Substitutions in a nanobody against a rhodanese domain-containing protein

The starting design is a 118-residue nanobody modelled against a rhodanese domain-containing protein from Erysipelotrichaceae, with its CDR2 lying along a target strand. Every effect on binding described here, like every structure, is computed rather than measured.

Target sequence: MDNTYKTYDTDKLVEQAQRAGTPIVDVRPKEMYAEGHIPGAVNIPLADMETADVKPGSVLYCMTGYHAGLAEEVLHKRGIRATDIGGMDFYHGPVEK

Starting nanobody: EVQLVESGGGVVQPGGSLRLSCAASGFTFDKYMMAWYRQAAGIERELIASIDDSGKKKYVDSVKGRFTISRDNSENTMYLQMNSLRAEDTGLYYCARLDEDDPDKYYWGQGTLVTVSS

This is the structural model for those sequences.
């Protein structure tokens, strides 16, 4: 049995974050964010995660969850609580430009 | 040339099982994140499962406990074991080689059809 897996209900987690006012962070490159992102998300690319001012409790997403998981790890090493909630490929809700 | 060829689709009853295969060629298979996407009629292609170069697996929640993605790097092949199939699992299943920085550089197979019908 493989014990190294993660499952995403990105739609539900985005809805919960929007309702609660939880910060939603898009960790994709600036260009991808500009082409379309989850409503209310701010863009803080993975490359900036060592120094960026990320609010504790933020939820993180990318395309597939891969870069969001890396960002989560970087933030956790900095003592900042954040949660990888997947990515656009798991997301079926509205998209904002 | 990058090629991805899916196989293993078919018609099954609800509760049944299928195993999909994706034969890969034309690139260094063990260096890439690979994935299965599903496209149901009238719906955009959705990510079902991915497996990265270290073997870490990710799934959409709706297939949790029913689907298992795996890879055999010595055979350049990725698999999707699908158990406890439901009518909503019906769709065209695509193998993909992902590029985390640029979705325009994804490579896609032609897809293999899975129909779950009584």
């Amino acid at each position: 049995m493989d014990n190294t897996y993660k499952t995403y209900d990105t739609d539900k987690l985005v809805e919960q974050a929007q309702r609660a006012g939880t910060p939603i962070v898009d960790v994709r490159p600036k260009e991808m964010y500009a082409e379309g992102h989850i409503p209310g998300a701010v863009n803080i690319p993975l490359a900036d995660m060592e120094t960026a001012d990320v609010k504790p409790g933020s939820v993180l997403y990318c395309m597939t969850g891969y870069h969001a998981g890396l960002a989560e790890e970087v933030l956790h090493k900095r003592g900042i609580r954040a949660t990888d909630i997947g990515g656009m490929d798991f997301y079926h809700g509205p998209v904002e430009k | 040339e990058v090629q991805l060829v899916e196989s293993g689709g078919g018609v099954v009853q609800p509760g049944g099982s299928l195993r999909l295969s994706c034969a890969a060629s034309g690139f260094t298979f063990d260096k890439y994140m690979m994935a299965w996407y599903r496209q149901a009629a009238g719906i955009e292609r959705e990510l079902i499962a991915s497996i990265d170069d270290s073997g870490k697996k990710k799934y959409v929640d709706s297939v949790k406990g029913r689907f298992t993605i795996s890879r055999d790097n010595s055979e350049n092949t990725m698999y999707l074991q699908m158990n406890s199939l439901r009518a909503e699992d019906t769709g065209l299943y695509y193998c993909a080689r992902l590029d985390e920085d640029d979705p325009d550089k994804y490579y896609w197979g032609q897809g293999t059809l899975v129909t779950v019908s009584s």

Numbering is sequential along each chain, not by an antibody scheme. The binder's Lys57, Tyr59 and Asp61 pair backbones with the target strand at Lys6 and Tyr8, while its framework residues Tyr37, Leu47 and Val60 cover the target's Asp89 and Phe90. The binder's Met33 in CDR1 and Glu100 in CDR3 meet target Tyr66. Each mutant is made from, and compared with, the best binder so far, called the incumbent.

Does Glu100Thr strengthen the binder's hold on the target? No, predicted binding gets much weaker. The glutamate rests against the target's helical Tyr66 and His67, and with threonine the binder cannot be placed reliably. The shorter, neutral side chain may lack the reach or charge this site needs.

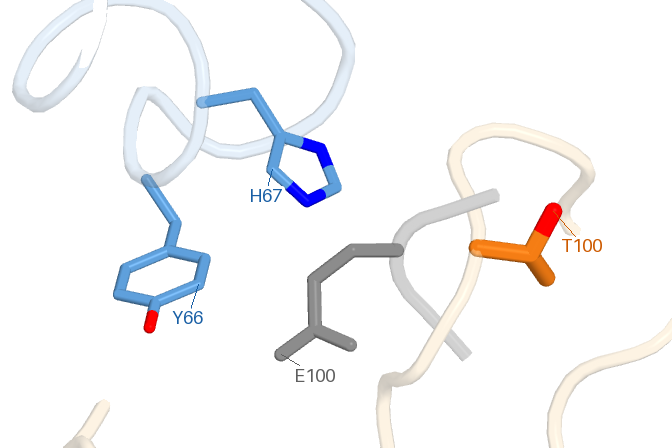
Glu100Thr beside target Tyr66 and His67, with the old side chain gray, the new one orange and target residues blue. Each close-up shows one of several predicted models, with close polar atoms joined by dashes; some don't hold up in repeat predictions, and the text doesn't count them.

What's the binding verdict on Met33Leu? Favorable: predicted binding is stronger, and this mutant becomes the incumbent. Both side chains lie against target Tyr66, but the binder's Glu100 now also hydrogen-bonds to the side chain and backbone of target Thr64. The less flexible leucine may help seat CDR3 against that target loop.

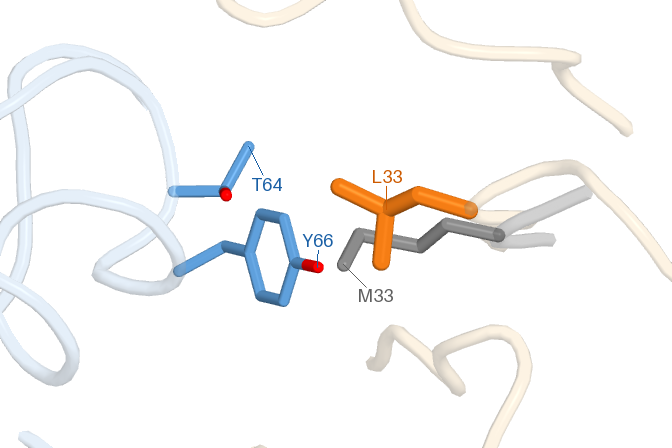
Met33Leu with target Thr64 and Tyr66.

Is Asp101Ser worth synthesizing for tighter binding? No, it is predicted to bind worse. At this CDR3 position, aspartate and serine alike only graze the target's Pro29, Met32 and His67, so the contacts do not explain the loss.

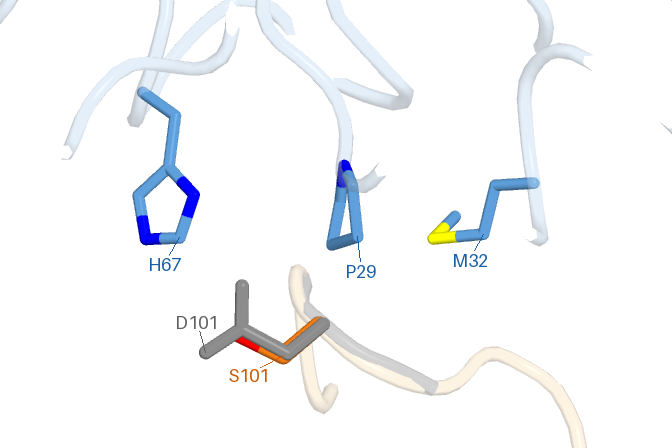
Asp101Ser near target Pro29, Met32 and His67.

Up, down or flat: where does Asp101Gly take binding? Far down in the prediction, with no dependable bound arrangement. Since the aspartate makes so little contact and serine also falls short, it may support the shape of CDR3, which flexible glycine would loosen further.

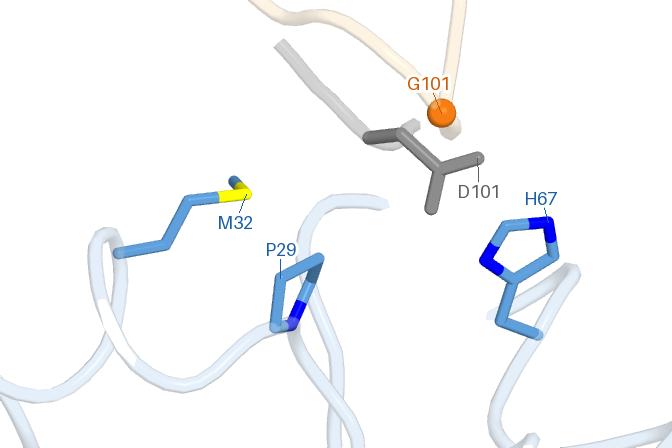
Asp101Gly near target Pro29, Met32 and His67.

Does Glu100Tyr tighten the binder's grip? No, modelled binding is far weaker, and the binder's position becomes uncertain. The incumbent's glutamate hydrogen-bonds to target Thr64 while lying against target Tyr66 and His67. A bulky, neutral ring probably cannot reproduce that polar fit.

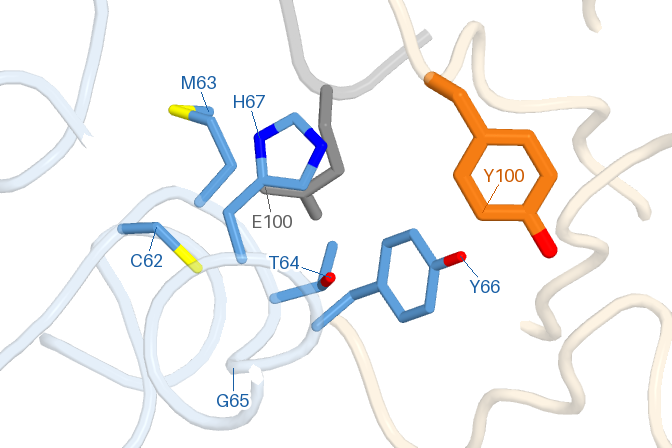
Glu100Tyr laid onto the earlier design's pose, with target residues Cys62 through His67.

What's the verdict on Lys56Asn + Lys58Trp + Tyr59Asn? Strongly unfavorable: predicted binding is much weaker, and no trustworthy complex emerges. In the incumbent's CDR2, Lys56 hardly reaches the target, Lys58 hydrogen-bonds to target Tyr8, and Tyr59 lies over target Tyr5 and Thr7. Disturbing the fit along this strand is a plausible cause, though no single substitution can be blamed.

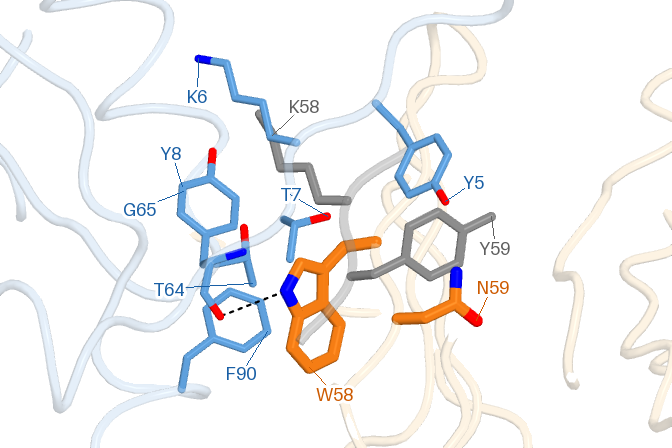
Lys58Trp and Tyr59Asn with target Tyr5 through Tyr8, Thr64, Gly65 and Phe90.

Would Asp52Glu + Lys57Ile + Glu100Gln be worth making for a tighter complex? No, it is expected to bind far worse, and its placement is unresolved. In the incumbent, Asp52 touches target Tyr66 and Lys57 touches target Tyr5. Glutamine also removes the charge from the side chain that bonds to target Thr64, which may matter, but the three effects cannot be separated.

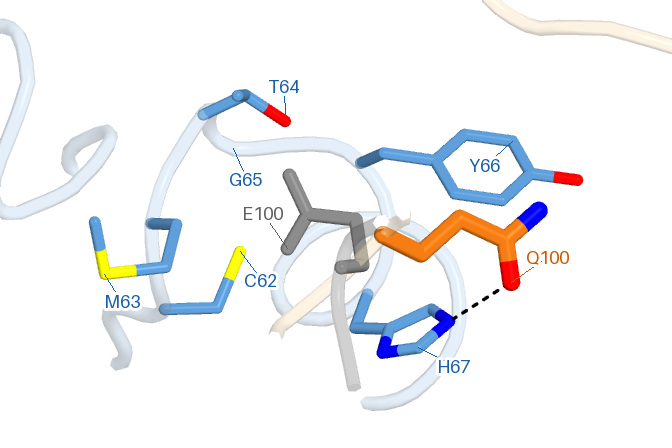
Glu100Gln with target residues Cys62 through His67.

Does binding go up, down or stay flat with Asp52Glu + Lys57Thr + Leu98Phe? Sharply down, by prediction, leaving no credible pose. The original residues touch the target's Tyr66, Tyr5 and Thr64, respectively. A larger ring at binder position 98 in CDR3 might crowd the target loop, but that substitution is not tested alone.

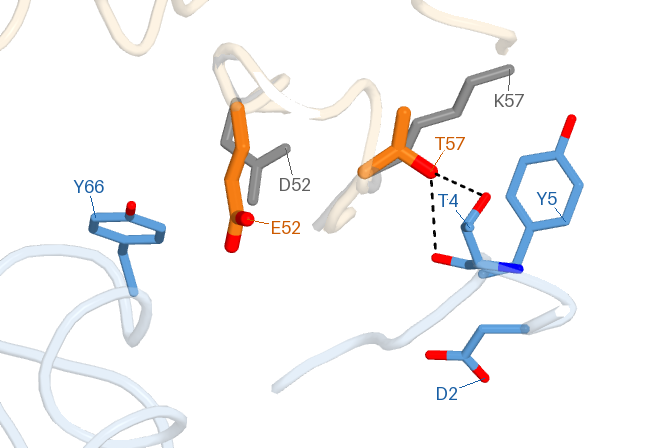
Lys57Thr and Asp52Glu with target Asp2, Thr4, Tyr5 and Tyr66.

Does Lys31Asp strengthen the hold on the target? No, predicted binding stays roughly where it was, and the incumbent is kept. Neither side chain at this CDR1 position makes lasting contact with the target, which probably explains why a charge reversal is tolerated. The binder's Leu98 loses touch with target Thr64 at no evident cost.

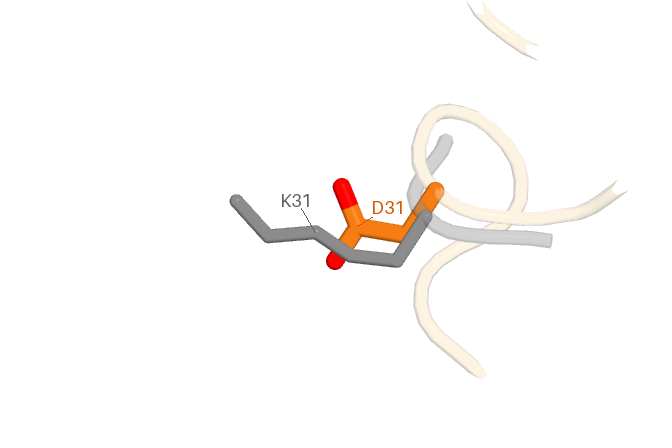
Lys31Asp, with no target residue close enough to be drawn.

What's the binding verdict on Leu33Met + Asp52Glu + Lys57Thr? Unfavorable: computed binding is weaker. Binder residues 33 and 52 still meet target Tyr66, Thr57 trades contact with target Tyr5 for hydrogen bonds to the backbone of target Thr4, and binder Leu98 leaves target Thr64. Undoing the helpful leucine could account for the decline, although the other substitutions may contribute.

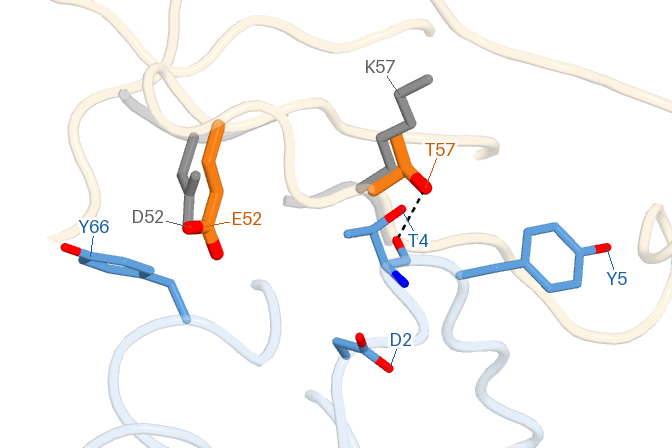
Lys57Thr and Asp52Glu beside target Asp2, Thr4, Tyr5 and Tyr66.

Is Tyr59Phe + Pro103Leu + Tyr106Arg worth synthesizing if the goal is tighter binding? Yes, very likely: predicted binding is much stronger, and all three substitutions enter the incumbent. In CDR3, Arg106 forms a salt bridge with target Asp89, which the tyrosine only brushed, and Leu103 extends the proline's hydrophobic contact with target Met32 to target Met63. The binder's Phe59 keeps the backbone pairing and still covers target Tyr5, though here not Thr7.

Elsewhere, binder Lys56 gains a salt bridge to target Glu73, and binder Leu98 parts from target Thr64. Better charge pairing and wider hydrophobic cover are plausible sources of the gain, but this mutant alone cannot divide the credit.

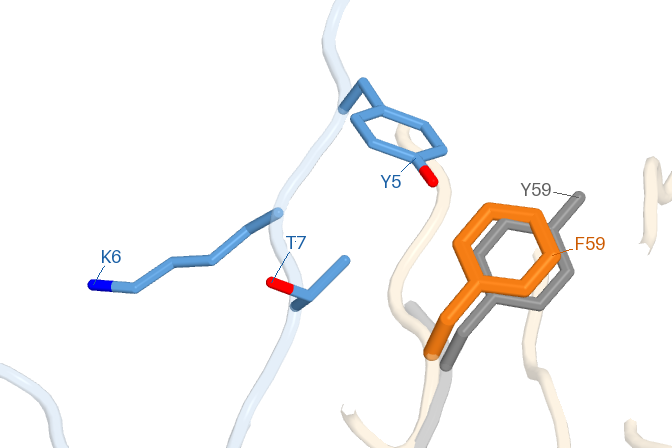
Tyr59Phe with target Tyr5, Lys6 and Thr7.

Up, down or flat: how does Glu100Met affect binding? Down, by a large predicted margin. Methionine still touches target Tyr66, and its backbone hydrogen-bonds to target His67, but the bonds to target Thr64 disappear. Binder Leu103 gains contact with target His67, while binder Asp101 loses target Pro29. Nonpolar contact appears to be a poor replacement for the carboxylate.

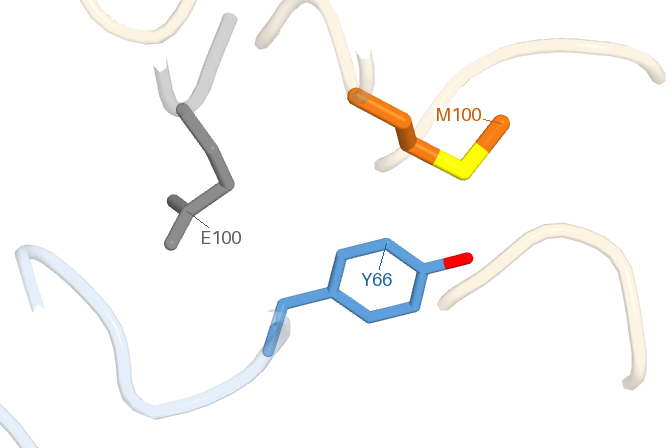
Glu100Met beside target Tyr66, with the old binder laid onto the new pose.

Does Arg106Leu make the binder hold on more firmly? No, predicted binding gets far weaker, and the complex can no longer be modelled with confidence. Leucine cannot form the salt bridge to target Asp89. Because this substitution comes alone, it suggests that the arginine's charge and reach matter greatly to the incumbent.

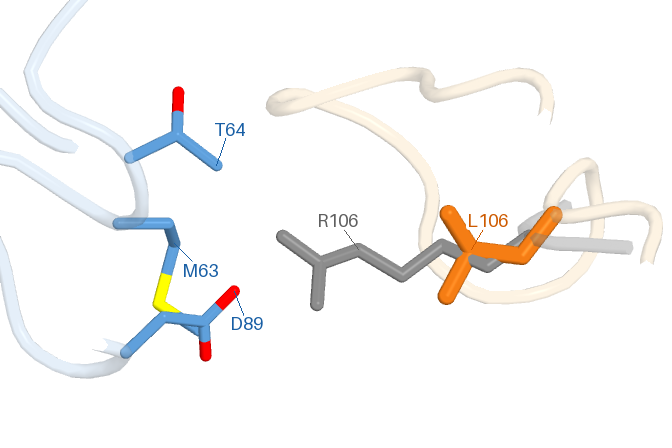
Arg106Leu with target Met63, Thr64 and Asp89.

What's the verdict on Lys58Asp? Very unfavorable: expected binding is much weaker, with no reliable placement. The incumbent's lysine hydrogen-bonds to target Tyr8, lies against that residue and target Gly65, and forms a salt bridge with target Asp84. Aspartate is probably too short for those contacts and brings a negative charge toward an acidic neighbor.

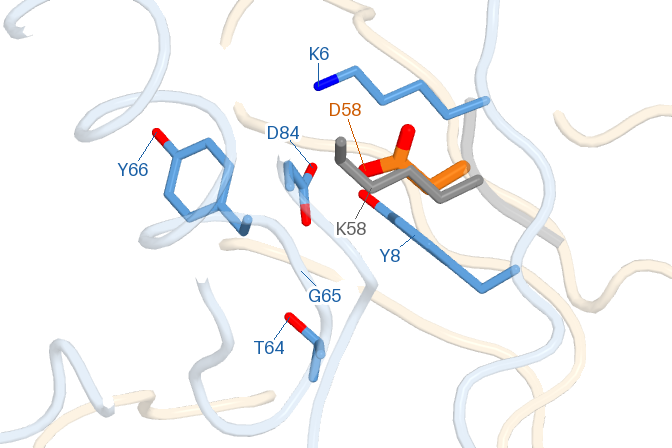
Lys58Asp with target Tyr8, Gly65, Tyr66 and Asp84.

Is Lys58Glu worth making for a tighter hold? No, it is predicted to bind far worse. Glutamate keeps the hydrogen bond to target Tyr8 but loses target Gly65 and sits close to the like charge of target Asp84. The bridge from binder Lys56 to target Glu73 also goes, and new CDR3 contacts with target Met63 and Thr64 do not compensate. Both acids fare badly, which points to charge repulsion.

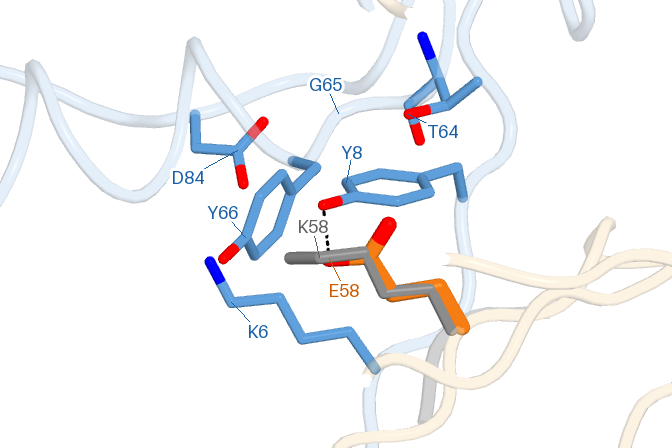
Lys58Glu with target Tyr8, Gly65, Tyr66 and Asp84.

Does Lys58Arg send binding up, down or leave it flat? Up, in the prediction, and arginine joins the incumbent. It keeps the contacts with target Tyr8 and Gly65 and also reaches target Tyr66. The salt bridge to target Asp84 is lost, as is the one between binder Lys56 and target Glu73, so neither seems essential. The broad guanidinium group may fit better among the tyrosines while avoiding the repulsion an acid meets.

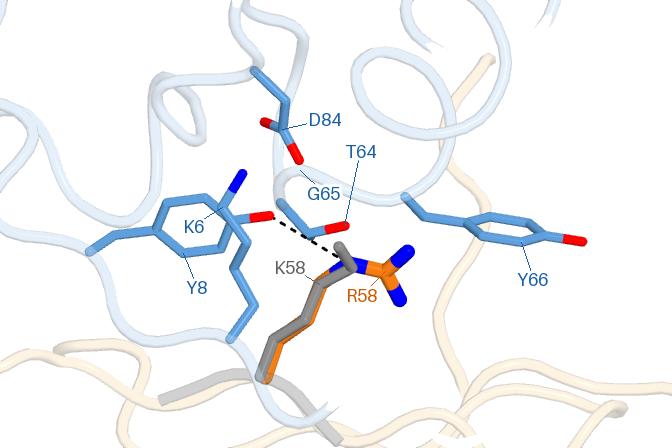
Lys58Arg with target Tyr8, Gly65, Tyr66 and Asp84.

Does Phe59Tyr strengthen the binder's grip? No, modelled binding is about the same, so phenylalanine stays. Either ring lies over target Tyr5 and Thr7, with the same backbone bonds to target Lys6 and Tyr8. The hydroxyl seems unimportant, which suggests that the earlier triple mutant owes its gain mainly to its CDR3 substitutions.

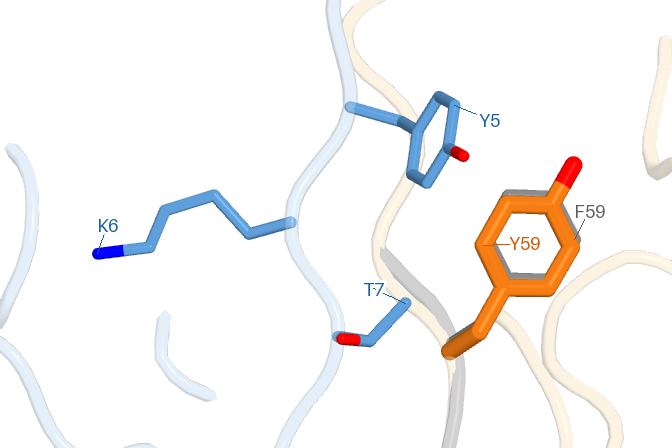
Phe59Tyr with target Tyr5, Lys6 and Thr7.

What's the binding verdict on Leu103Trp? Unfavorable: predicted binding is weaker. Tryptophan keeps target Met32, gives up target Met63, and spreads across the target's Val27, Arg28, Pro29, Leu46 and His67. Meanwhile binder Glu100 exchanges its hydrogen bond to the side chain of target Thr64 for bonds to target Tyr66 and His67. The large ring may gain its extra surface by displacing a more valuable interaction.

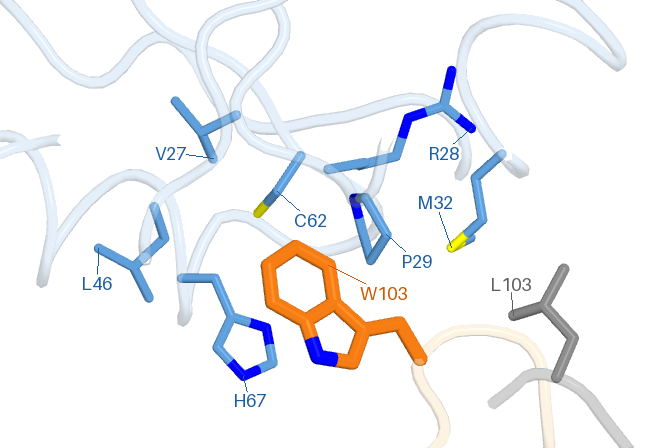
Leu103Trp with target Val27, Arg28, Pro29, Met32, Leu46 and His67, the old binder laid onto the new pose.

Is Arg58Lys + Glu100Gln + Arg106Tyr worth synthesizing for tighter binding? No, it is expected to bind far worse. The binder's Lys58 regains the salt bridge to target Asp84 but loses target Tyr66, Gln100 bonds to target Tyr66 and His67 instead of Thr64, and Tyr106 offers target Asp89 a hydrogen bond in place of a salt bridge. Gains elsewhere, including binder Lys56 pairing with target Glu73, do not rescue it. Each substitution alters a position already shown to be sensitive, so all three may contribute.

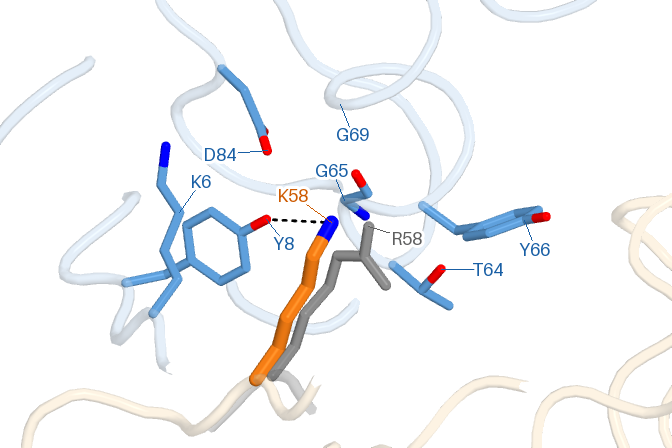
Arg58Lys with target Tyr8, Gly65, Tyr66 and Asp84.

The best design overall carries Met33Leu + Lys58Arg + Tyr59Phe + Pro103Leu + Tyr106Arg. It is predicted to bind far better than the starting design, and its interface is modelled with confidence.

Final nanobody: EVQLVESGGGVVQPGGSLRLSCAASGFTFDKYLMAWYRQAAGIERELIASIDDSGKKRFVDSVKGRFTISRDNSENTMYLQMNSLRAEDTGLYYCARLDEDDLDKRYWGQGTLVTVSS

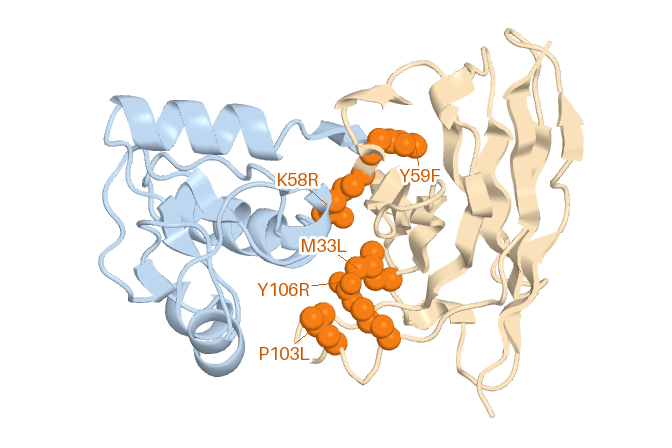
The whole final complex, with the target pale blue, the binder pale orange and the side chains that differ from the start as orange spheres.

Against this target, the predictions favor a binder that keeps its backbone paired with the target strand at Lys6 and Tyr8 and its framework over the target's Asp89 and Phe90. Along that strand, binder position 58 does best with a long, positive side chain, arginine ahead of lysine, and position 59 accepts either phenylalanine or tyrosine. At binder position 33, leucine is preferred to methionine against target Tyr66.

In CDR3, the predictions favor glutamate at 100 to hydrogen-bond with target Thr64, aspartate at 101, a medium-sized hydrophobic residue such as leucine at 103 against target Met32 and Met63, and arginine at 106 opposite target Asp89. They disfavor an acid at binder position 58, every neutral replacement tried at 100, serine or glycine at 101, tryptophan at 103 and leucine at 106.